# Designing a nanobody against a thioredoxin-like domain

How can a binder cover hydrophobic side chains while satisfying the charged groups beside them? This site, on a thioredoxin-like fold domain-containing protein from Candidatus Marsarchaeota G2 archaeon BE_D, places leucine, valine and phenylalanine among glutamates, which are costly to take out of water without a polar partner.

Target sequence: MVASNGAKLYYFGIPSGYEFRSLLDDIVDVSKNTTRLPEEVRAQIRGIGDPVHIKVFVTPTCPYCPRAVRTAHQFALENPNIRADMIEALEFPELAQQYNVMAVPKVVINESTEFEGALPENVFAESVVSALS

Starting nanobody: QVQLVESGGGLVQAGGSLRLSCAASGRTSSSYSMGWFRQAPGKERESVAAISSSGSYTHYADSVKGRFTISRDNSKNTVYLQMNSLKPEDTAVYYCAASRAYGGLYERYYKYWGQGTQVTVSS

A model of the two together, with the target as the first chain:
């Protein structure tokens, strides 16, 4: 999904189960060209000038995964330097193995920085900034 | 690229308190998430507490909740572990560790480690 402002929100695999809500919320944000991120998080994310690629590994039965996906996709909507992918791990097992996905959600930033779990929006943003240091 | 030095360990009676410090140094930005881990003799190393780079987000192992508090002072590049109501089972070498992303209580995400400080709690 590419928003009218050029933002890049991607889904690898069917956003089914809990992820169907993520798709619906993404569509609303894209159509309104805005996010629900706190202003301080929006400002921090908009200030990033370097390329960022966020991968969020999920499964359809993971109730906490939508929070991680939605945060990543909102970052991508706020800043065209950021690409955010939802990756359904069971449909893409070779990718999940490549990134040693042991639990979901698992987030990988720029191939090198990673964490597990649905972190709060501000902590997720801190991890993105730290990955660029 | 970050060096970590723990201090504040020692011998204390059960029920007592200690405050551990972890001083970080290096030329890199100070924006590391930090964790405390411990290892008792003959046991596997276990997580104790974690704190985000800003200090806004923390986790604690169940065994220490309500007794231990992790905090940080980024102006001093130092992370603290306040240990209250100490028990003999808290006896261990305590390590601080750093991660670029918030590693939580997952040891595998911490790439930089201090050399440890001994805490001994007598009954």
């Amino acid at each position: 999904m590419v928003a009218s402002n050029g933002a890049k929100l991607y889904y690898f695999g069917i956003p089914s189960g809990y992820e169907f809500r993520s798709l619906l919320d993404d569509i609303v944000d894209v159509s309104k060209n805005t996010t629900r991120l706190p202003e301080e998080v929006r400002a921090q994310i908009r200030g990033i000038g370097d390329p960022v690629h966020i991968k969020v590994f999920v499964t359809p039965t993971c109730p906490y995964c939508p929070r991680a996906v939605r945060t990543a996709h909102q970052f991508a909507l706020e800043n065209p330097n950021i690409r955010a992918d939802m990756i359904e791990a069971l449909e893409f097992p070779e990718l999940a193995q490549q990134y040693n996905v042991m639990a979901v959600p698992k987030v990988v930033i720029n191939e090198s920085t990673e964490f597990e779990g649905a972190l709060p929006e501000n902590v997720f943003a801190e991890s993105v900034v730290s990955a660029l240091s | 690229q970050v060096q970590l030095v723990e201090s504040g360990g020692g011998l204390v009676q059960a029920g007592g308190s200690l405050r551990l410090s972890c001083a970080a140094s290096g030329r890199t930005s100070s924006s590391y998430s930090m964790g405390w881990f411990r290892q008792a003799p003959g046991k596997e190393r276990e997580s104790v507490a974690a704190i985000s780079s800003s200090g806004s987000y923390t986790h604690y192992a169940d065994s220490v909740k309500g007794r231990f508090t992790i905090s940080r002072d980024n102006s001093k590049n130092t992370v603290y572990l306040q240990m209250n109501s100490l028990k003999p089972e808290d006896t261990a070498v305590y390590y601080c560790a750093a991660s670029r992303a918030y590693g939580g209580l997952y040891e595998r995400y911490y790439k930089y480690w201090g050399q440890g400080t001994q805490v001994t709690v007598s009954s």

Numbering runs sequentially along each chain, without an antibody scheme. All structures and binding effects here are computed predictions, not laboratory measurements.

Initially, binder Y57 in CDR2 and Y102 in CDR3 cover target L119 and V123. Binder S53 and S54 hydrogen-bond to target E126, while binder Y106, R108 and Y109 gather around target E116. Each mutant changes the working design, the best nanobody so far.

## 1. What do S56D and Y57G do?

Prediction: Binding is computed to be far weaker, so the starting design stays. Binder S56 originally hydrogen-bonds to target N122, and binder Y57 covers target L119, P120 and V123. The mutant has no reliable placement. Glycine removes the ring and aspartate brings negative charge near target E126; either could be responsible.

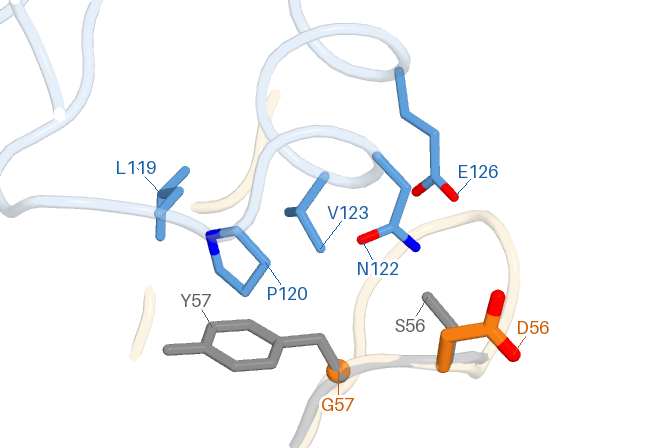
Y57G and S56D overlaid on the earlier pose near target L119, P120, N122 and V123, with old side chains gray, new ones orange and target residues blue. Each close-up shows one of several predicted models, with close polar atoms joined by dashes; a bond that most other predictions lack is treated as absent in the text.

## 2. How do S29V, S54N and Y57L fare?

Prediction: Predicted affinity is much lower, and the changes are dropped. No dependable pose emerges. Leucine may fail to replace the broad ring of binder Y57, or asparagine may disturb the hydrogen bond to target E126. Binder S29 has no steady contact to lose.

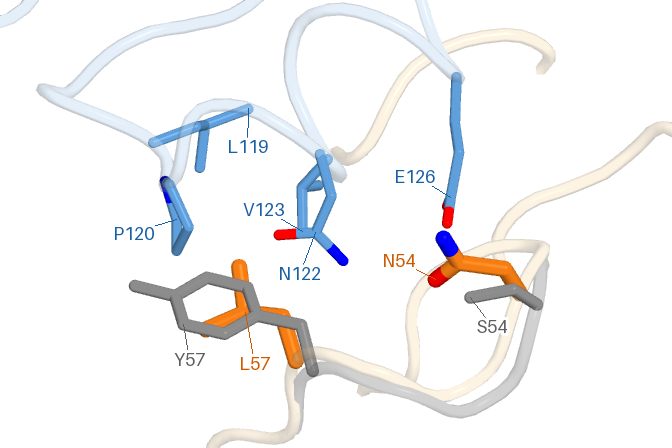
Y57L and S54N overlaid on the earlier pose near target L119, P120, V123 and E126.

## 3. What follows from T28N, S54A and Y106I?

Prediction: Predicted binding is stronger, and this becomes the working design. Binder N28 gains contact with target S133, I106 rests against target E116 as tyrosine did, and binder Y109 now reaches target F115. Alanine gives up a hydrogen bond to target E126, which therefore seems dispensable. No single change can take the credit.

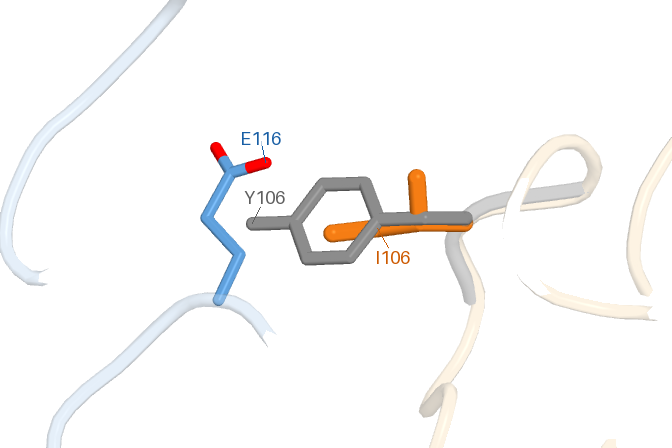
Y106I beside target E116.

## 4. What happens with S53A and R100K?

Prediction: Predicted affinity is about the same, so neither is kept. Alanine loses the hydrogen bond to target E126. Lysine preserves the backbone-mediated bond from position 100 to target S130 and the bond to target S133, but not arginine's bond to the S130 backbone. Binder S31 also loses its bond to that serine.

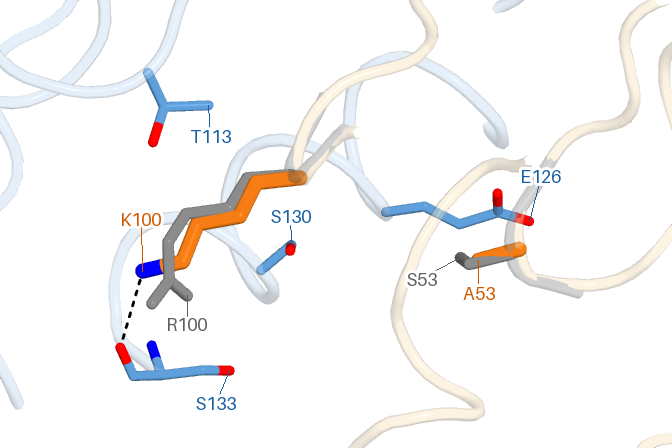
R100K and S53A with target E126, S130 and S133.

## 5. What if S31L accompanies R100K?

Prediction: The pair is computed to be favorable and is carried forward. Binder L31 retains its backbone hydrogen bond to target S130. Binder K100 trades arginine's bond to the S130 backbone for packing against that residue, keeping the other bonds. Comparison with mutant 4 suggests leucine helps, without isolating it.

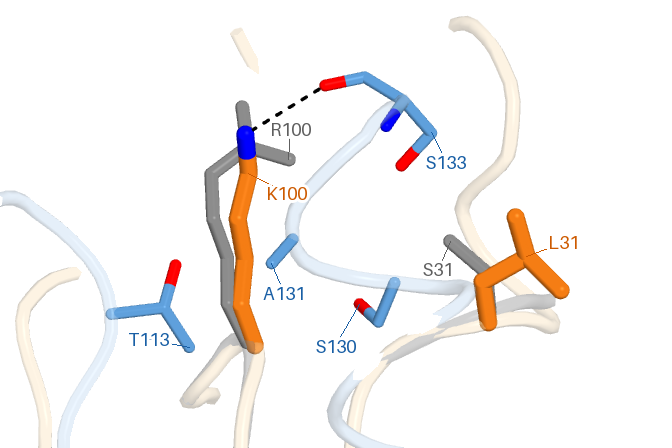
R100K and S31L with target S130, A131 and S133.

## 6. What do S33G, M34F and S53A do?

Prediction: Computed binding is essentially unchanged, and the working design stays. Binder positions 33 and 34 make no steady contact before or after. The backbones of binder A53 and A54 now hydrogen-bond to target E126, perhaps compensating for the missing hydroxyl.

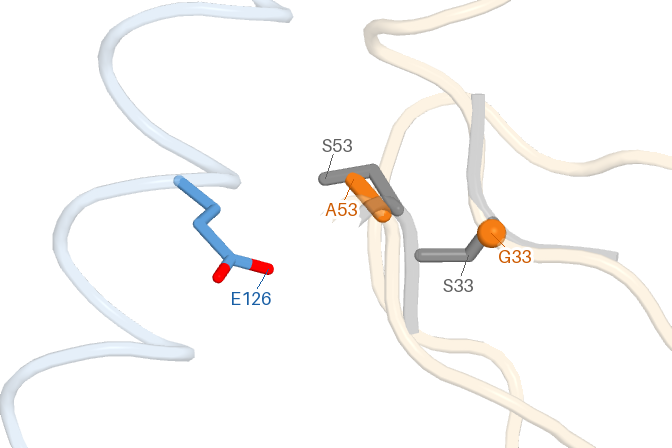
S53A and S33G with target E126.

## 7. How do S52R, A54M and Y102D fare?

Prediction: They are predicted to impair binding severely and are discarded. In the working design, binder Y102 covers target L119 and V123 and bonds through its backbone to target S127. The mutant cannot be placed reliably. Aspartate probably suits that hydrophobic patch poorly, while arginine and methionine may crowd positions that previously only graze the target.

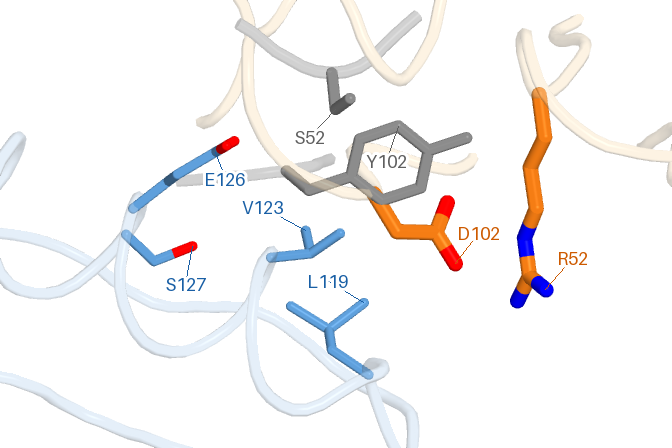
Y102D and S52R with target L119, V123, E126 and S127.

## 8. What follows from S53L, Y102F and R108K?

Prediction: Predicted binding is weaker, so none is kept. Phenylalanine still covers target L119 and V123 but loses the backbone bond to S127. Lysine gives up arginine's salt bridge with target E116 and its packing against M102. Binder N28 and Y109 lose touch with target S133 and F115, respectively. New packing, including leucine against target E126, apparently cannot compensate.

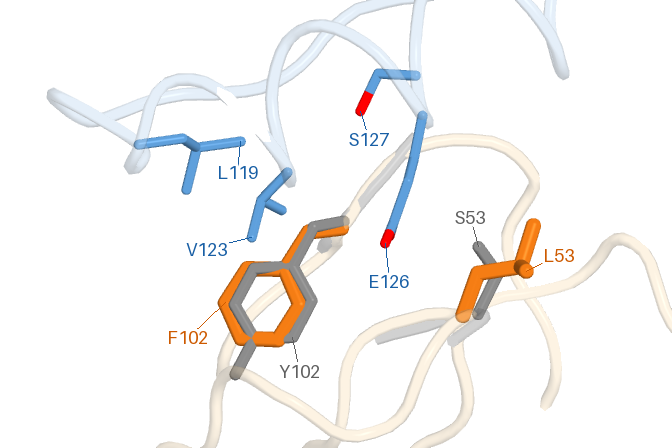
Y102F and S53L with target L119, V123, E126 and S127.

## 9. What happens with N28T, A54L and K100R?

Prediction: The combination is computed to be unfavorable and is set aside. Threonine loses contact with target S133, and arginine trades packing on target S130 for a bond to its backbone. Binder L54 rests against target E126, which also gains a hydrogen bond from binder S56. Added contacts need not help: leucine may shield the carboxylate from water.

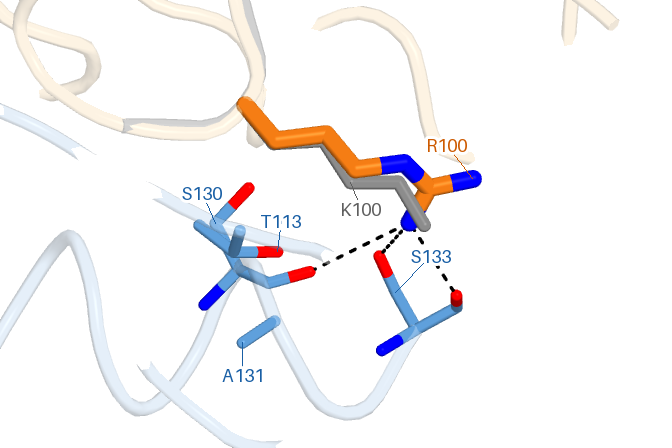
K100R with target T113, S130, A131 and S133.

## 10. What do L31Q, K100Y and R108F do?

Prediction: Predicted affinity is far lower, and the working design stands. No trustworthy pose remains. Phenylalanine cannot reproduce the salt bridge from binder R108 to target E116, and the other changes may disrupt hydrogen bonding around target S130 and S133.

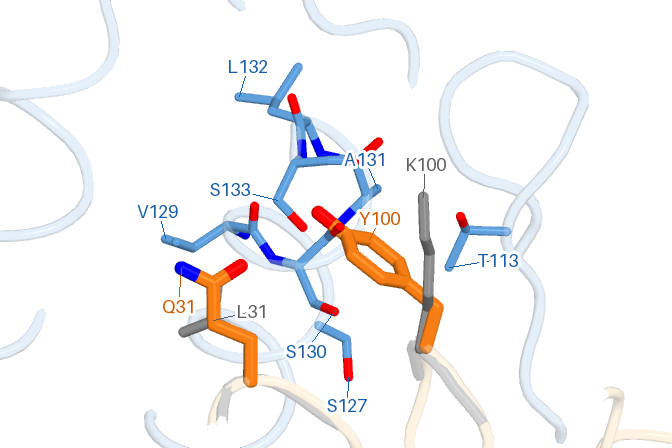
K100Y and L31Q overlaid on the earlier pose near target T113, S130 and S133.

## 11. How do Y102L, Y109F and K111Y fare?

Prediction: Modelled binding is much weaker, so all are dropped. The mutant's placement is uncertain. Leucine may cover target L119 and V123 less fully than a ring, and phenylalanine lacks the hydroxyl with which binder Y109 likely bonds to target E116. Binder K111 has no steady contact beforehand.

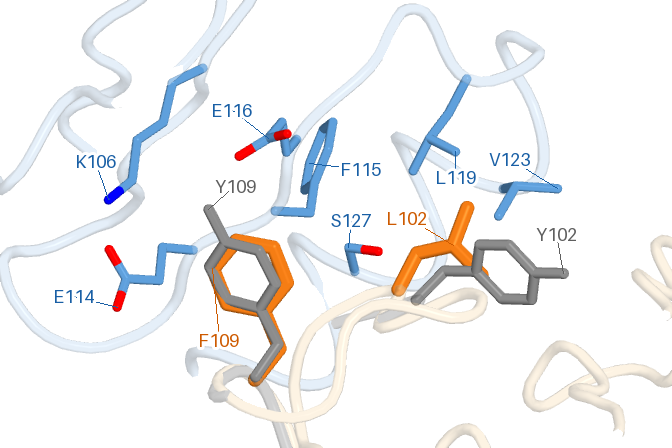
Y102L and Y109F overlaid on the earlier pose near target E114, E116, L119 and V123.

## 12. What if S53A accompanies S99A?

Prediction: The pair is computed to be roughly neutral and is not adopted. Binder position 99 still makes no steady contact. Backbone bonds from binder A53 and A54 to target E126 again replace serine's bond, and binder S52 settles against target V123.

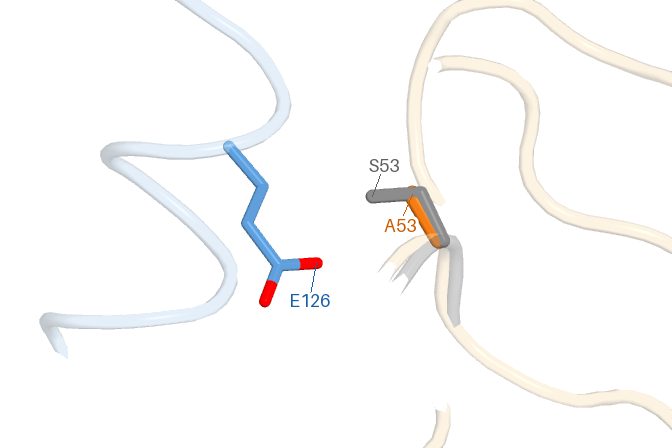
S53A beside target E126.

## 13. What follows from L31T, A54L and I106Y?

Prediction: These changes are predicted to impair binding and are left behind. Threonine keeps the backbone bond to target S130, and tyrosine keeps the contact with target E116, so lost contacts do not explain the result. Leucine again lies against target E126, echoing mutant 9, although its effect is not isolated.

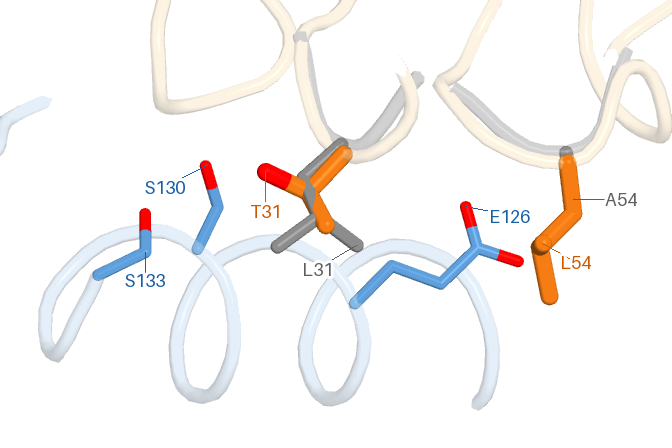
L31T and A54L with target E126, S130 and S133.

## 14. What happens with S29V, M34F and G103A?

Prediction: Predicted affinity is higher, and all three join the working design. None of these positions contacts the target steadily before or after, so contacts offer no explanation. The changes may shape the loops, for example by replacing flexible glycine with more restricted alanine.

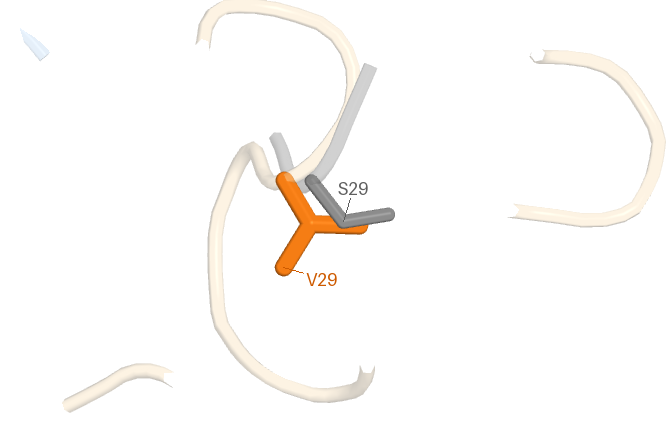
S29V, with no target residue close enough to draw.

## 15. What do K100Y and Y102Q do?

Prediction: The pair is computed to be highly unfavorable and is rejected. There is no reliable pose. Polar glutamine is probably a poor cover for target L119 and V123, while tyrosine may not fit where lysine bonds to target S130 and S133.

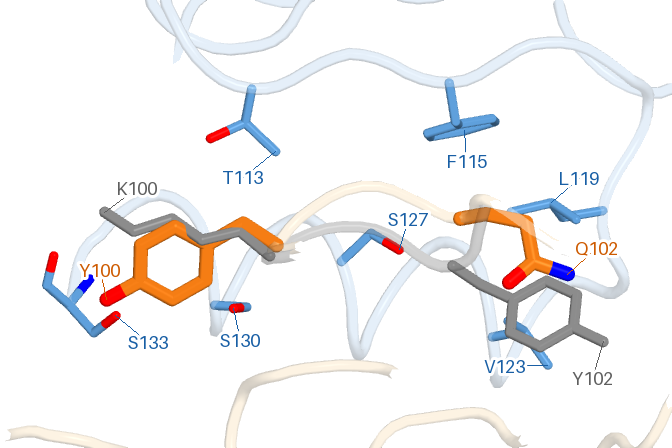
K100Y and Y102Q overlaid on the earlier pose near target L119, V123, S130 and S133.

## 16. How do A54S, Y102L and I106P fare?

Prediction: Predicted binding is far weaker, leaving the working design in place. No convincing pose is found. Serine merely restores the starting residue near target E126, so suspicion falls on losing the ring over target L119 and V123, or on proline distorting the loop where isoleucine meets target E116.

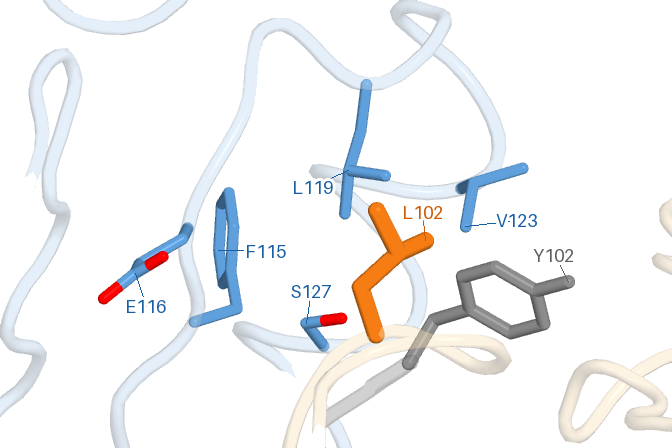
Y102L overlaid on the earlier pose near target L119, V123 and S127.

## The resulting design

Mutant 14 is the best overall, with predicted binding far stronger than at the start. It carries T28N, S29V, S31L, M34F, S54A, R100K, G103A and Y106I.

Final sequence: QVQLVESGGGLVQAGGSLRLSCAASGRNVSLYSFGWFRQAPGKERESVAAISSAGSYTHYADSVKGRFTISRDNSKNTVYLQMNSLKPEDTAVYYCAASKAYAGLIERYYKYWGQGTQVTVSS

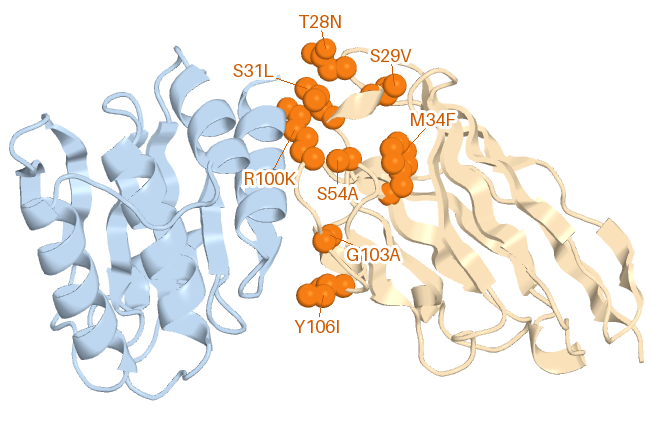
The whole final complex, with the target pale blue, the binder pale orange and side chains that differ from the start as orange spheres.

## What this target wants from a binder

The predictions favor tyrosines at binder positions 57 and 102, together covering target L119, P120 and V123. On the acidic strand, they favor binder R108 for a salt bridge to target E116, with I106 packing and Y109 hydrogen-bonding alongside. In the final model, binder A101 also meets target F115, and binder K111 pairs with target E114. Around target S130 and S133, the favored combination is binder N28, L31 and K100. Near target E126, small binder residues suffice: serine or alanine at 53, and alanine at 54.

The predictions disfavor mutants that remove the ring at binder position 57 or 102, replace R108, put tyrosine at 100 or add bulk at 54. Because every mutant combines changes, these preferences for individual positions remain inferences.